# Mutating a minibinder against a YecA family protein

The target is a YecA family protein from Pseudoalteromonas.

Target sequence: MQQLHLTSDEKQALAAWLTSPELVGKAMPFAQLEGYLFALICAPAPLEMDVWVKQVIGEDISVLSEDQLFALMALHNEMSEQVFETGFVLPSYLKTLAGQCIEDQTQGDGQLWCLGFALGAIDYVSDILKSGQLDQQLNESFTLAFNCLSVLAQPEQIASNAKQLSMPDDVYLTNMISLMPDFALGFAELVEMAALQSGLFDQDGWE

Starting binder: MKKYTKEELKKIIEELKENKDEVIEKYFPTKEDRFALIRLLFRLGKYAKIKGDEEGKKIIKELFLILFDYFKKKKK

This is the structural model for those sequences.
């Protein structure tokens, strides 16, 4: 019996479509889409489908065929099952970055993933932190988790952050990348705890 | 948008299992109808996950599987 998951060929087709002439320069590349969906799935409140689909493709949802919309939905569902049920595992292009030189680490699919994650998470992370309601330990963990999972989104800040910790740039970045699997695995729970302490988010249920 | 109970969704699942092409083409003949169904299922699925509603999650997953199989078969 087939799961609601895209095959590898279907994921490759989706990736090619996102960089097709109709969408290139408007849509997120596939690695950026993966980071973006992860952030949305972990979010304390749902973002409407029309809104996030438009951010992904750079066009109104109505331009999609049913196949194209369903492909995005299947990818979202597969990742949601990983985050909430089976255990989220980072894409291989992030797991292989540790120990590479900074130039290789700060370019490519890893950077795109971090850009997508930052785009999807920054608003709710900022709102939660601005609440001023988190206890110190949760505030530090939540902030570190966001900084870790978005570390490649602002490669220009790596040197300044490393200096604050009195370590070389490559050691700092290697340490942050090595922490990404654990922070990615726990991020949804951190957001849930942080959102509860913040007092900012309530949700209606099934009607 | 029409609200559905879990019992109504289970009944729809049974009809789709027997005659999914006919049911989809009869009740959701346009692209707009099918997109509205997909939007509804996405919203209900997200709420079921947020609330920890295990029965709701199973119902929505089964409906998505039926639709996924339908759209997959229409692809070459």

All structures, and every verdict on whether a mutation strengthens, weakens or maintains binding, come from computation rather than measurement.

1. The first step applies Y4→N + K31→G + A48→Y + K72→Q to a loop and helices 3 and 4 of the binder. The starting design cannot be placed reliably on the target, so the old residues have no known partners. The variant is inferior by the score, and the start remains the incumbent. Its placement is also uncertain, leaving no contacts to explain the result.

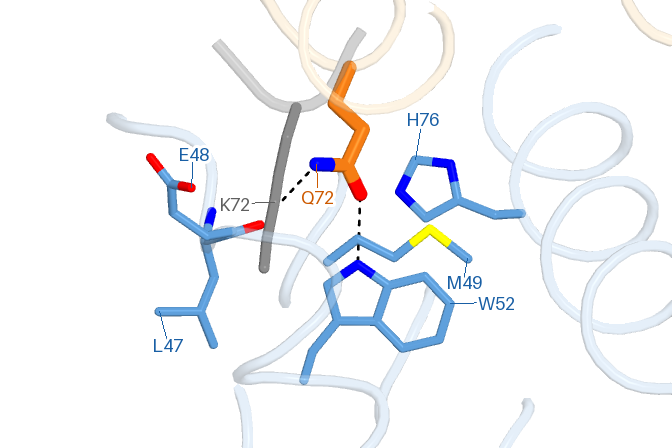
K72→Q near target L47, E48, M49, W52 and H76, with the old binder overlaid on the new pose; the old side chain is gray, the new one orange and target residues blue. Throughout, dashed lines are the polar contacts of just the one model drawn; the text counts only contacts that most of the models share.

2. K49→H + K72→R changes helices 3 and 4, where neither lysine has an assignable partner. Predicted affinity rises sharply, and the variant becomes the incumbent. H49 rests against target F84, while R72 forms a salt bridge with target E10 and hydrogen-bonds to the backbone of target H5. Arginine's ability to serve both partners may help anchor the binder, though neither mutation is tested alone.

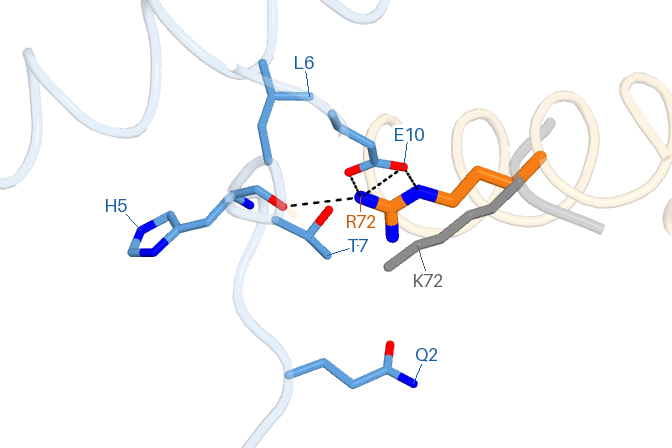
K72→R with target Q2, H5, L6, T7 and E10.

3. F35→W + L40→F + F42→N + I50→L all lie in helix 3. F35 touches target I61, L64, S65, E66 and L69; L40 has no stable partner; F42 meets target M49, W52, M73 and H76; and I50 meets target P46 and Q203. The result is expected to be a much stronger binder and takes over as incumbent. W35 adds a hydrogen bond to target E66, F40 reaches target W206, and L50 keeps target Q203. N42 hydrogen-bonds to target W52 and the L47 backbone, plausibly satisfying polar groups that phenylalanine could only cover.

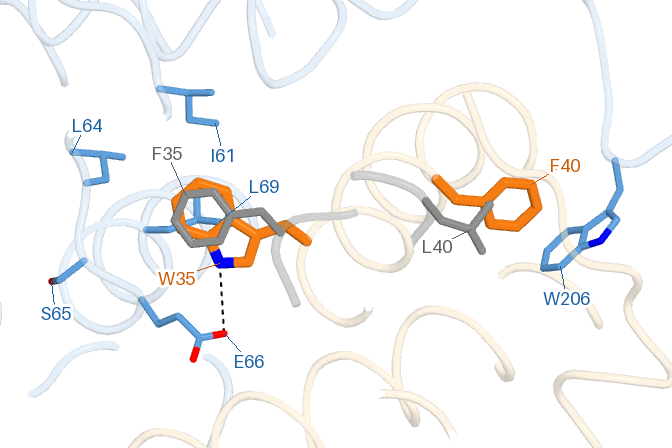
F35→W + L40→F with target I61, L64, S65, E66, L69 and W206.

4. K6→R + H49→R + I60→M spans helices 1, 3 and 4. K6 and I60 both contact target W206, and H49 contacts target F84. Predicted affinity falls, so the incumbent stays. R6 and R49 gain salt bridges to target E207 and E85, respectively, but M60 leaves W206. Exposed ion pairs may not repay the lost nonpolar contact.

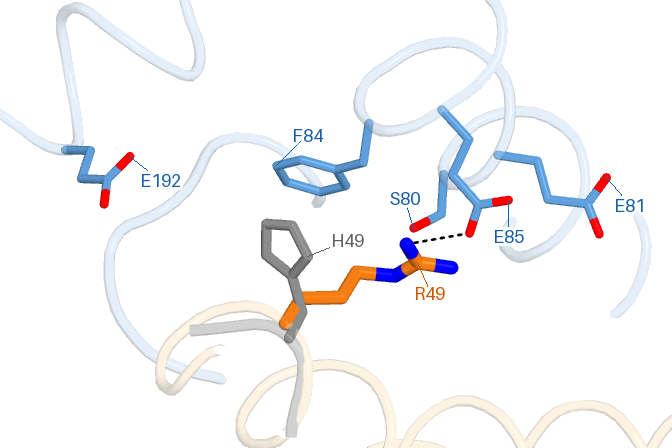
H49→R with target S80, E81, F84, E85 and E192.

5. K46→R + L65→Y + F68→Y + F71→Q alters helices 3 and 4. K46 hydrogen-bonds to the backbone of target I41 and A43. L65 touches target Q3 and L4, F68 touches target L4, F70, M73 and A74, and F71 touches target E66 and F70. The variant is inferior by the score and is dropped. R46 keeps the backbone bonds and gains a salt bridge to target E192, but Y65 shifts to target Q2 and Y68 loses M73. Added polarity at 68 and 71 probably suits the surface around F70 poorly.

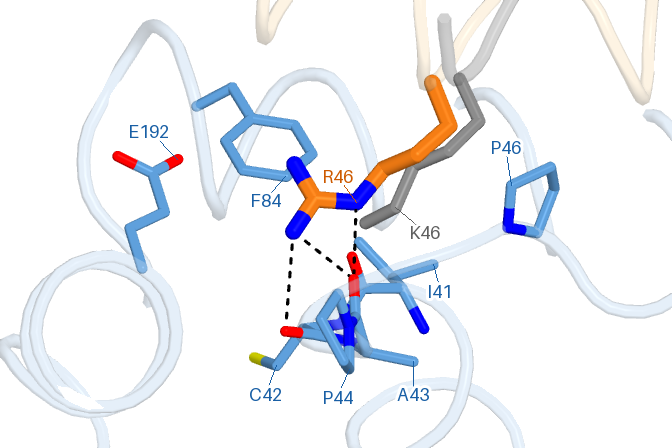
K46→R with target I41, C42, A43, P44, P46, F84 and E192.

6. In helix 3, I38→L + L44→Q + Y47→L replaces residues that contact target M49 and M73 (I38), W206 (L44), and P46, Q203 and D204 (Y47). Predicted affinity rises, and all three mutations are carried forward. L38 lies against target M49, L69 and F70, L47 retains P46 and Q203, and Q44 only grazes W206. Leucine may fit the nonpolar patch at 38 better, and binder K46 gains a bond to the target L40 backbone.

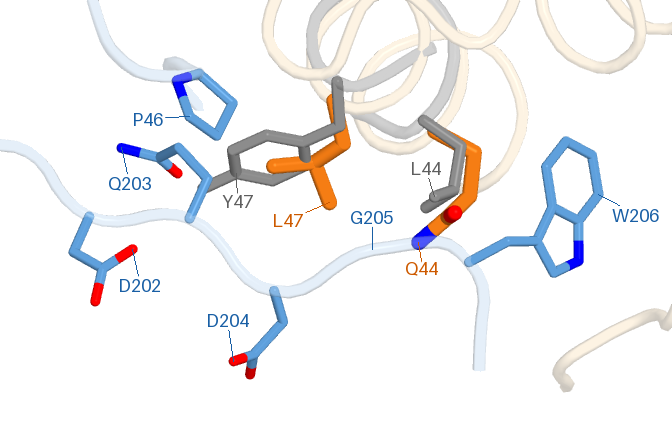
Y47→L + L44→Q with target P46, D202, Q203, D204, G205 and W206.

7. K31→L + F40→Y also falls in helix 3, where K31 hydrogen-bonds to the backbone of target L64 and F40 lies against target W206. This design is expected to be a weaker binder and is set aside. L31 touches target E66 but cannot donate the side-chain bond. Y40 trades W206 for a bond to the target E207 backbone, apparently a poor exchange.

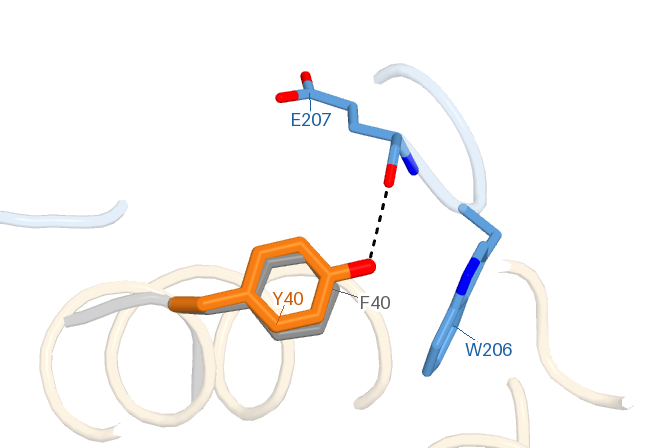
F40→Y with target W206 and E207.

8. T5→N + R34→F + F40→Q + F71→L involves a loop and helices 3 and 4. T5 brushes target W206, R34 pairs with target E66, F40 contacts target W206, and F71 contacts target F70. Predicted affinity falls, leaving the incumbent in place. F34 and L71 both touch F70, while N5 and Q40 only skim W206. Losing the salt bridge and the ring at 40 is the likely cost.

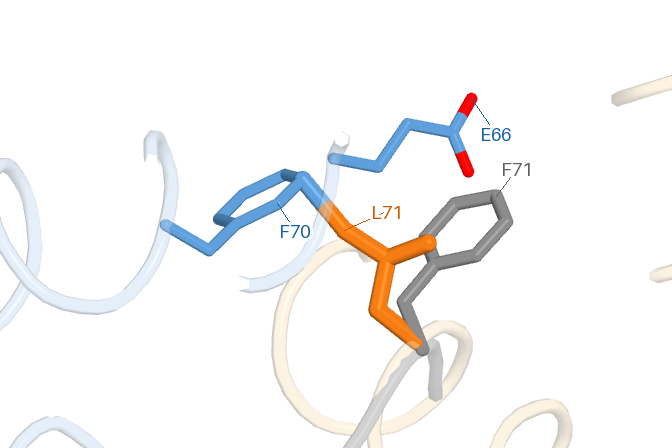
F71→L with target E66 and F70.

9. R34→K + W35→K + L38→W + H49→E changes helix 3. R34 pairs with target E66, W35 covers target I61, L64 and L69, L38 meets target M49, L69 and F70, and H49 meets target F84. By the score, the variant is inferior and is discarded. W38 adds target M73 and E49 keeps F84, but both lysines make only marginal contact. The loss probably reflects an uncovered hydrophobic patch and a broken salt bridge.

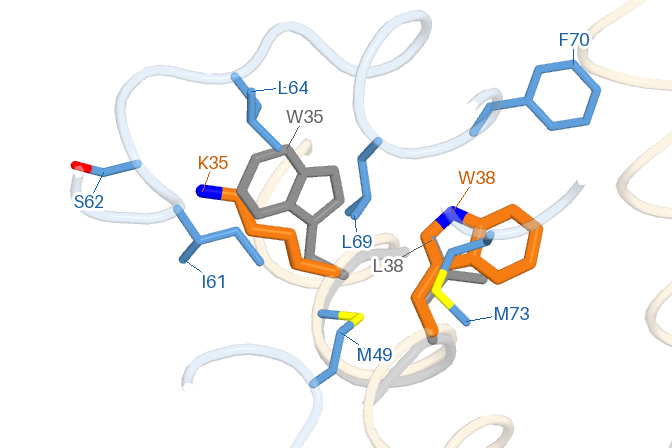
W35→K + L38→W with target M49, I61, S62, L64, L69, F70 and M73.

10. L9→H + K31→V + L38→W + R43→I covers helices 1 and 3. L9 touches target W206, K31 bonds to the target L64 backbone, L38 sits against target M49, L69 and F70, and R43 pairs with target E48. A weaker binder is expected, and the incumbent holds. W38 again adds target M73, but H9 disengages, and V31 and I43 cannot form their predecessors' polar bonds. These losses likely outweigh the extra surface.

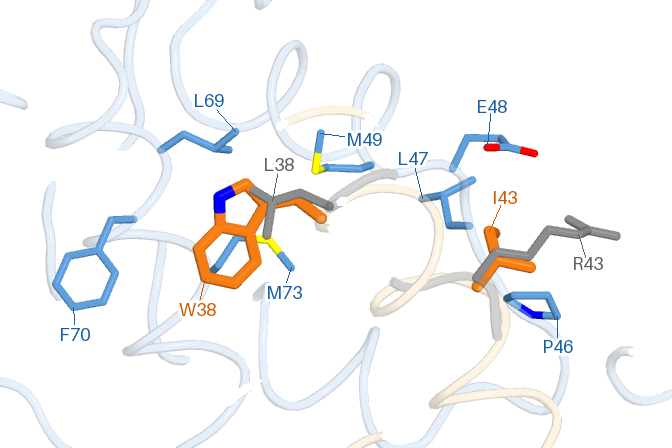
L38→W + R43→I with target P46, L47, E48, M49, L69, F70 and M73.

11. Y4→W + L38→F + K46→Y + K51→L modifies a loop and helix 3. Y4 bonds through its backbone to target W206, and L38 contacts target M49, L69 and F70. K46 bonds to the backbone of target L40, I41 and A43, and K51 to target D202 and the Q203 backbone. Predicted affinity falls steeply, and the variant is rejected. W4 keeps its bond, F38 swaps M49 for target M73, Y46 bonds to the backbone of target A43 and A45, and L51 makes only faint contact. Removing two lysines from carbonyl-rich and acidic loops is a plausible cause.

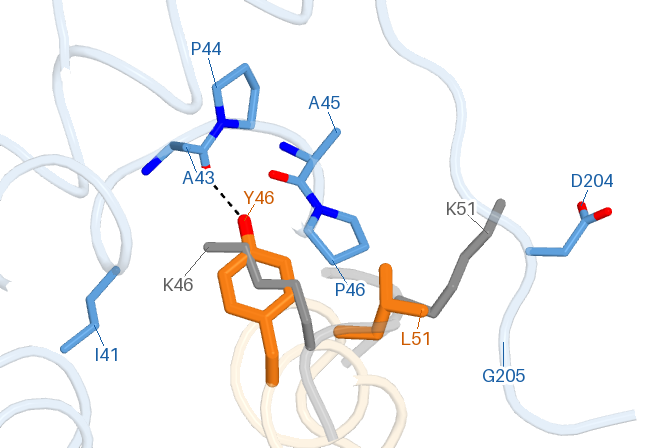
K46→Y + K51→L with target I41, A43, P44, A45, P46, D204 and G205.

12. R39→Q + R43→Q + Q44→M + F68→L affects helices 3 and 4. R39 and R43 pair with target D50 and E48, respectively, Q44 grazes target W206, and F68 spans target L4, L6, F70 and A74. The variant is far inferior by the score and is not kept. Q39 still hydrogen-bonds to D50 and M44 engages W206, but both salt bridges vanish and L68 loses L6 and A74. Charge pairing and aromatic reach may both matter.

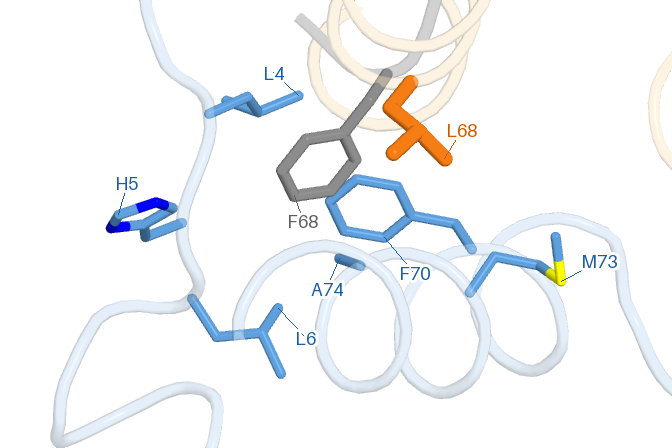
F68→L with target L4, H5, L6, F70, M73 and A74.

13. W35→F + L38→I + L47→Y + L50→I restores four starting residues in helix 3. W35 contacts target I61, L64 and L69; L38 contacts target M49, L69 and F70; L47 contacts target P46 and Q203; and L50 contacts target P44, A45 and Q203. Predicted affinity falls, and the incumbent is retained. F35 and I38 broaden their contacts, whereas Y47 trades Q203 for target D204 and I50 loses P44 and A45. A poorer fit against that loop is possible, but the contacts give no clear explanation.

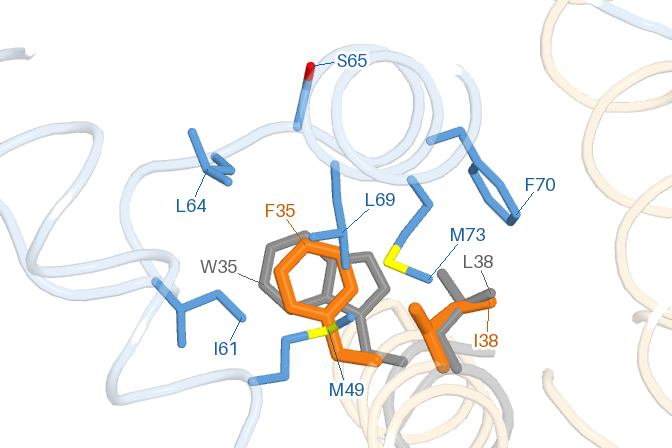
W35→F + L38→I with target M49, I61, L64, S65, L69, F70 and M73.

14. F40→N + F64→Y + D69→A + R72→K lies in helices 3 and 4. F40 touches target W206, F64 touches target F70, M73, A74 and N77, and D69 touches target L4. R72 bonds to target E10 and the H5 backbone. The design is expected to be a much weaker binder and is dropped. N40 disengages, Y64 loses F70 and A74, A69 scarcely reaches L4, and K72 keeps only the salt bridge. Several anchors appear to loosen together.

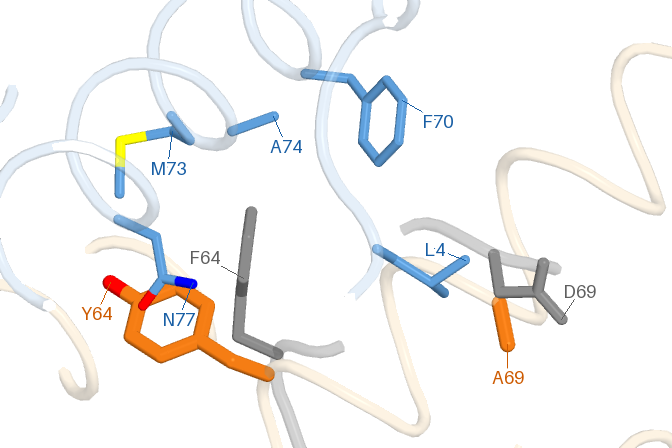
F64→Y + D69→A with target L4, F70, M73, A74 and N77.

15. K46→M + L50→Q + K51→N changes helix 3. K46 bonds to the backbone of target L40, I41 and A43, L50 touches target P44, A45 and Q203, and K51 pairs with target D202. The variant is inferior by the score, so the incumbent stands. M46 makes only nonpolar contacts, while Q50 and N51 bond to the backbone of target A43 and D204, respectively. Neutral amides apparently do not make up for the lysines.

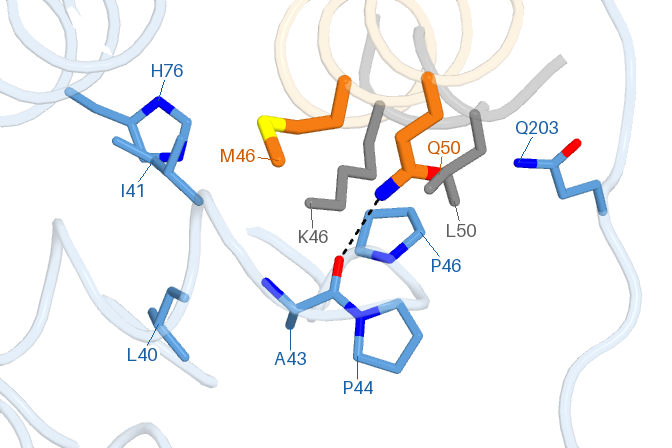
K46→M + L50→Q with target L40, I41, A43, P44, P46, H76 and Q203.

16. T5→P + K46→V + L65→A + L67→F involves a loop and helices 3 and 4. T5 brushes target W206, K46 bonds to the backbone of target L40, I41 and A43, L65 grazes target L4 and N77, and L67 contacts target F70. Predicted affinity falls, and the mutations are discarded. P5 and F67 keep their partners, A65 has none, and V46 touches only target P46. The missing backbone bonds are the likeliest cause.

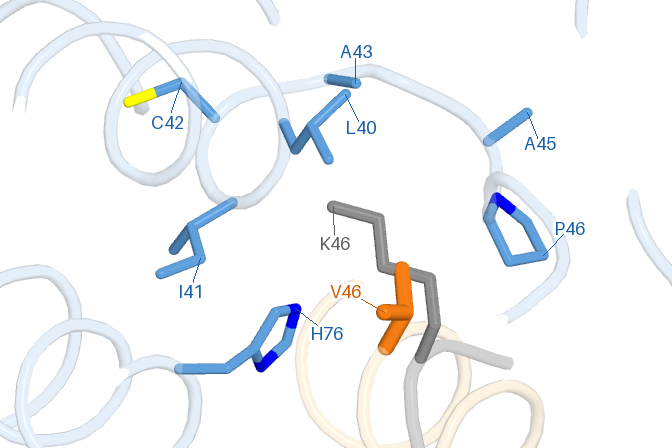
K46→V with target L40, I41, C42, A43, A45, P46 and H76.

17. Y4→F + F68→I alters a loop and helix 4. Y4 bonds through its backbone to target W206, and F68 spans target L4, L6, F70 and A74. The variant is expected to be a weaker binder and is not adopted. F4 preserves the bond, but I68 loses L6, as L68 does in step 12. This suggests that the site favors phenylalanine's longer reach.

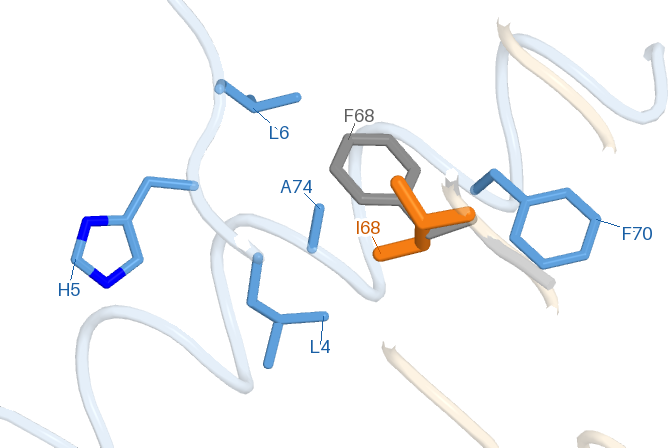
F68→I with target L4, H5, L6, F70 and A74.

The best design is the incumbent from step 6, carrying F35→W + I38→L + L40→F + F42→N + L44→Q + Y47→L + K49→H + I50→L + K72→R. It is far superior to the start by the score, and its interface is modelled with confidence.

Final binder: MKKYTKEELKKIIEELKENKDEVIEKYFPTKEDRWALLRFLNRQGKLAHLKGDEEGKKIIKELFLILFDYFRKKKK

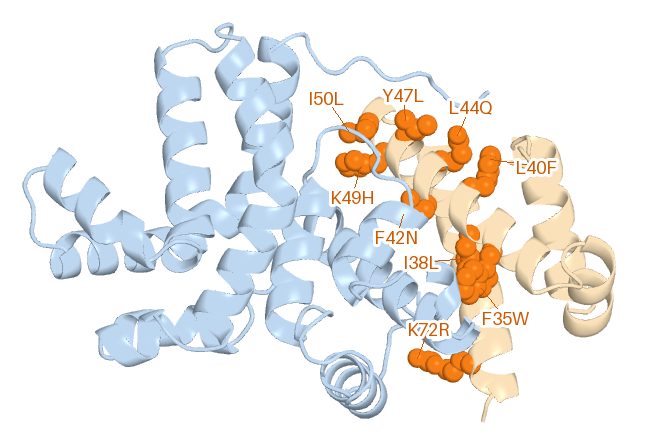
The final complex, with the target pale blue, the binder pale orange and side chains that differ from the start as orange spheres.

Because every step combines mutations, preferences at single positions remain inferences. The predictions favor an interface carried by binder helices 3 and 4, with hydrophobic side chains at its center. Binder W35 and L38 cover target M49, I61, L64, L69 and F70, binder F64, F68 and F71 surround target F70, and binder F40 meets target W206. Leucines at binder 47 and 50 suit the target's P44–P46 loop and Q203, and binder H49 rests on target F84.

Around these, the predictions favor well-placed hydrogen-bond donors and positive charges. Binder N42 and K46 engage the backbone of the target's L40–L47 stretch. Binder R34, R39, R43, K51 and R72 pair with target E66, D50, E48, D202 and E10, respectively. The changes to avoid are neutralizing those charges, replacing K46 even with arginine, enlarging L38 to an aromatic, and making the interface phenylalanines smaller or more polar.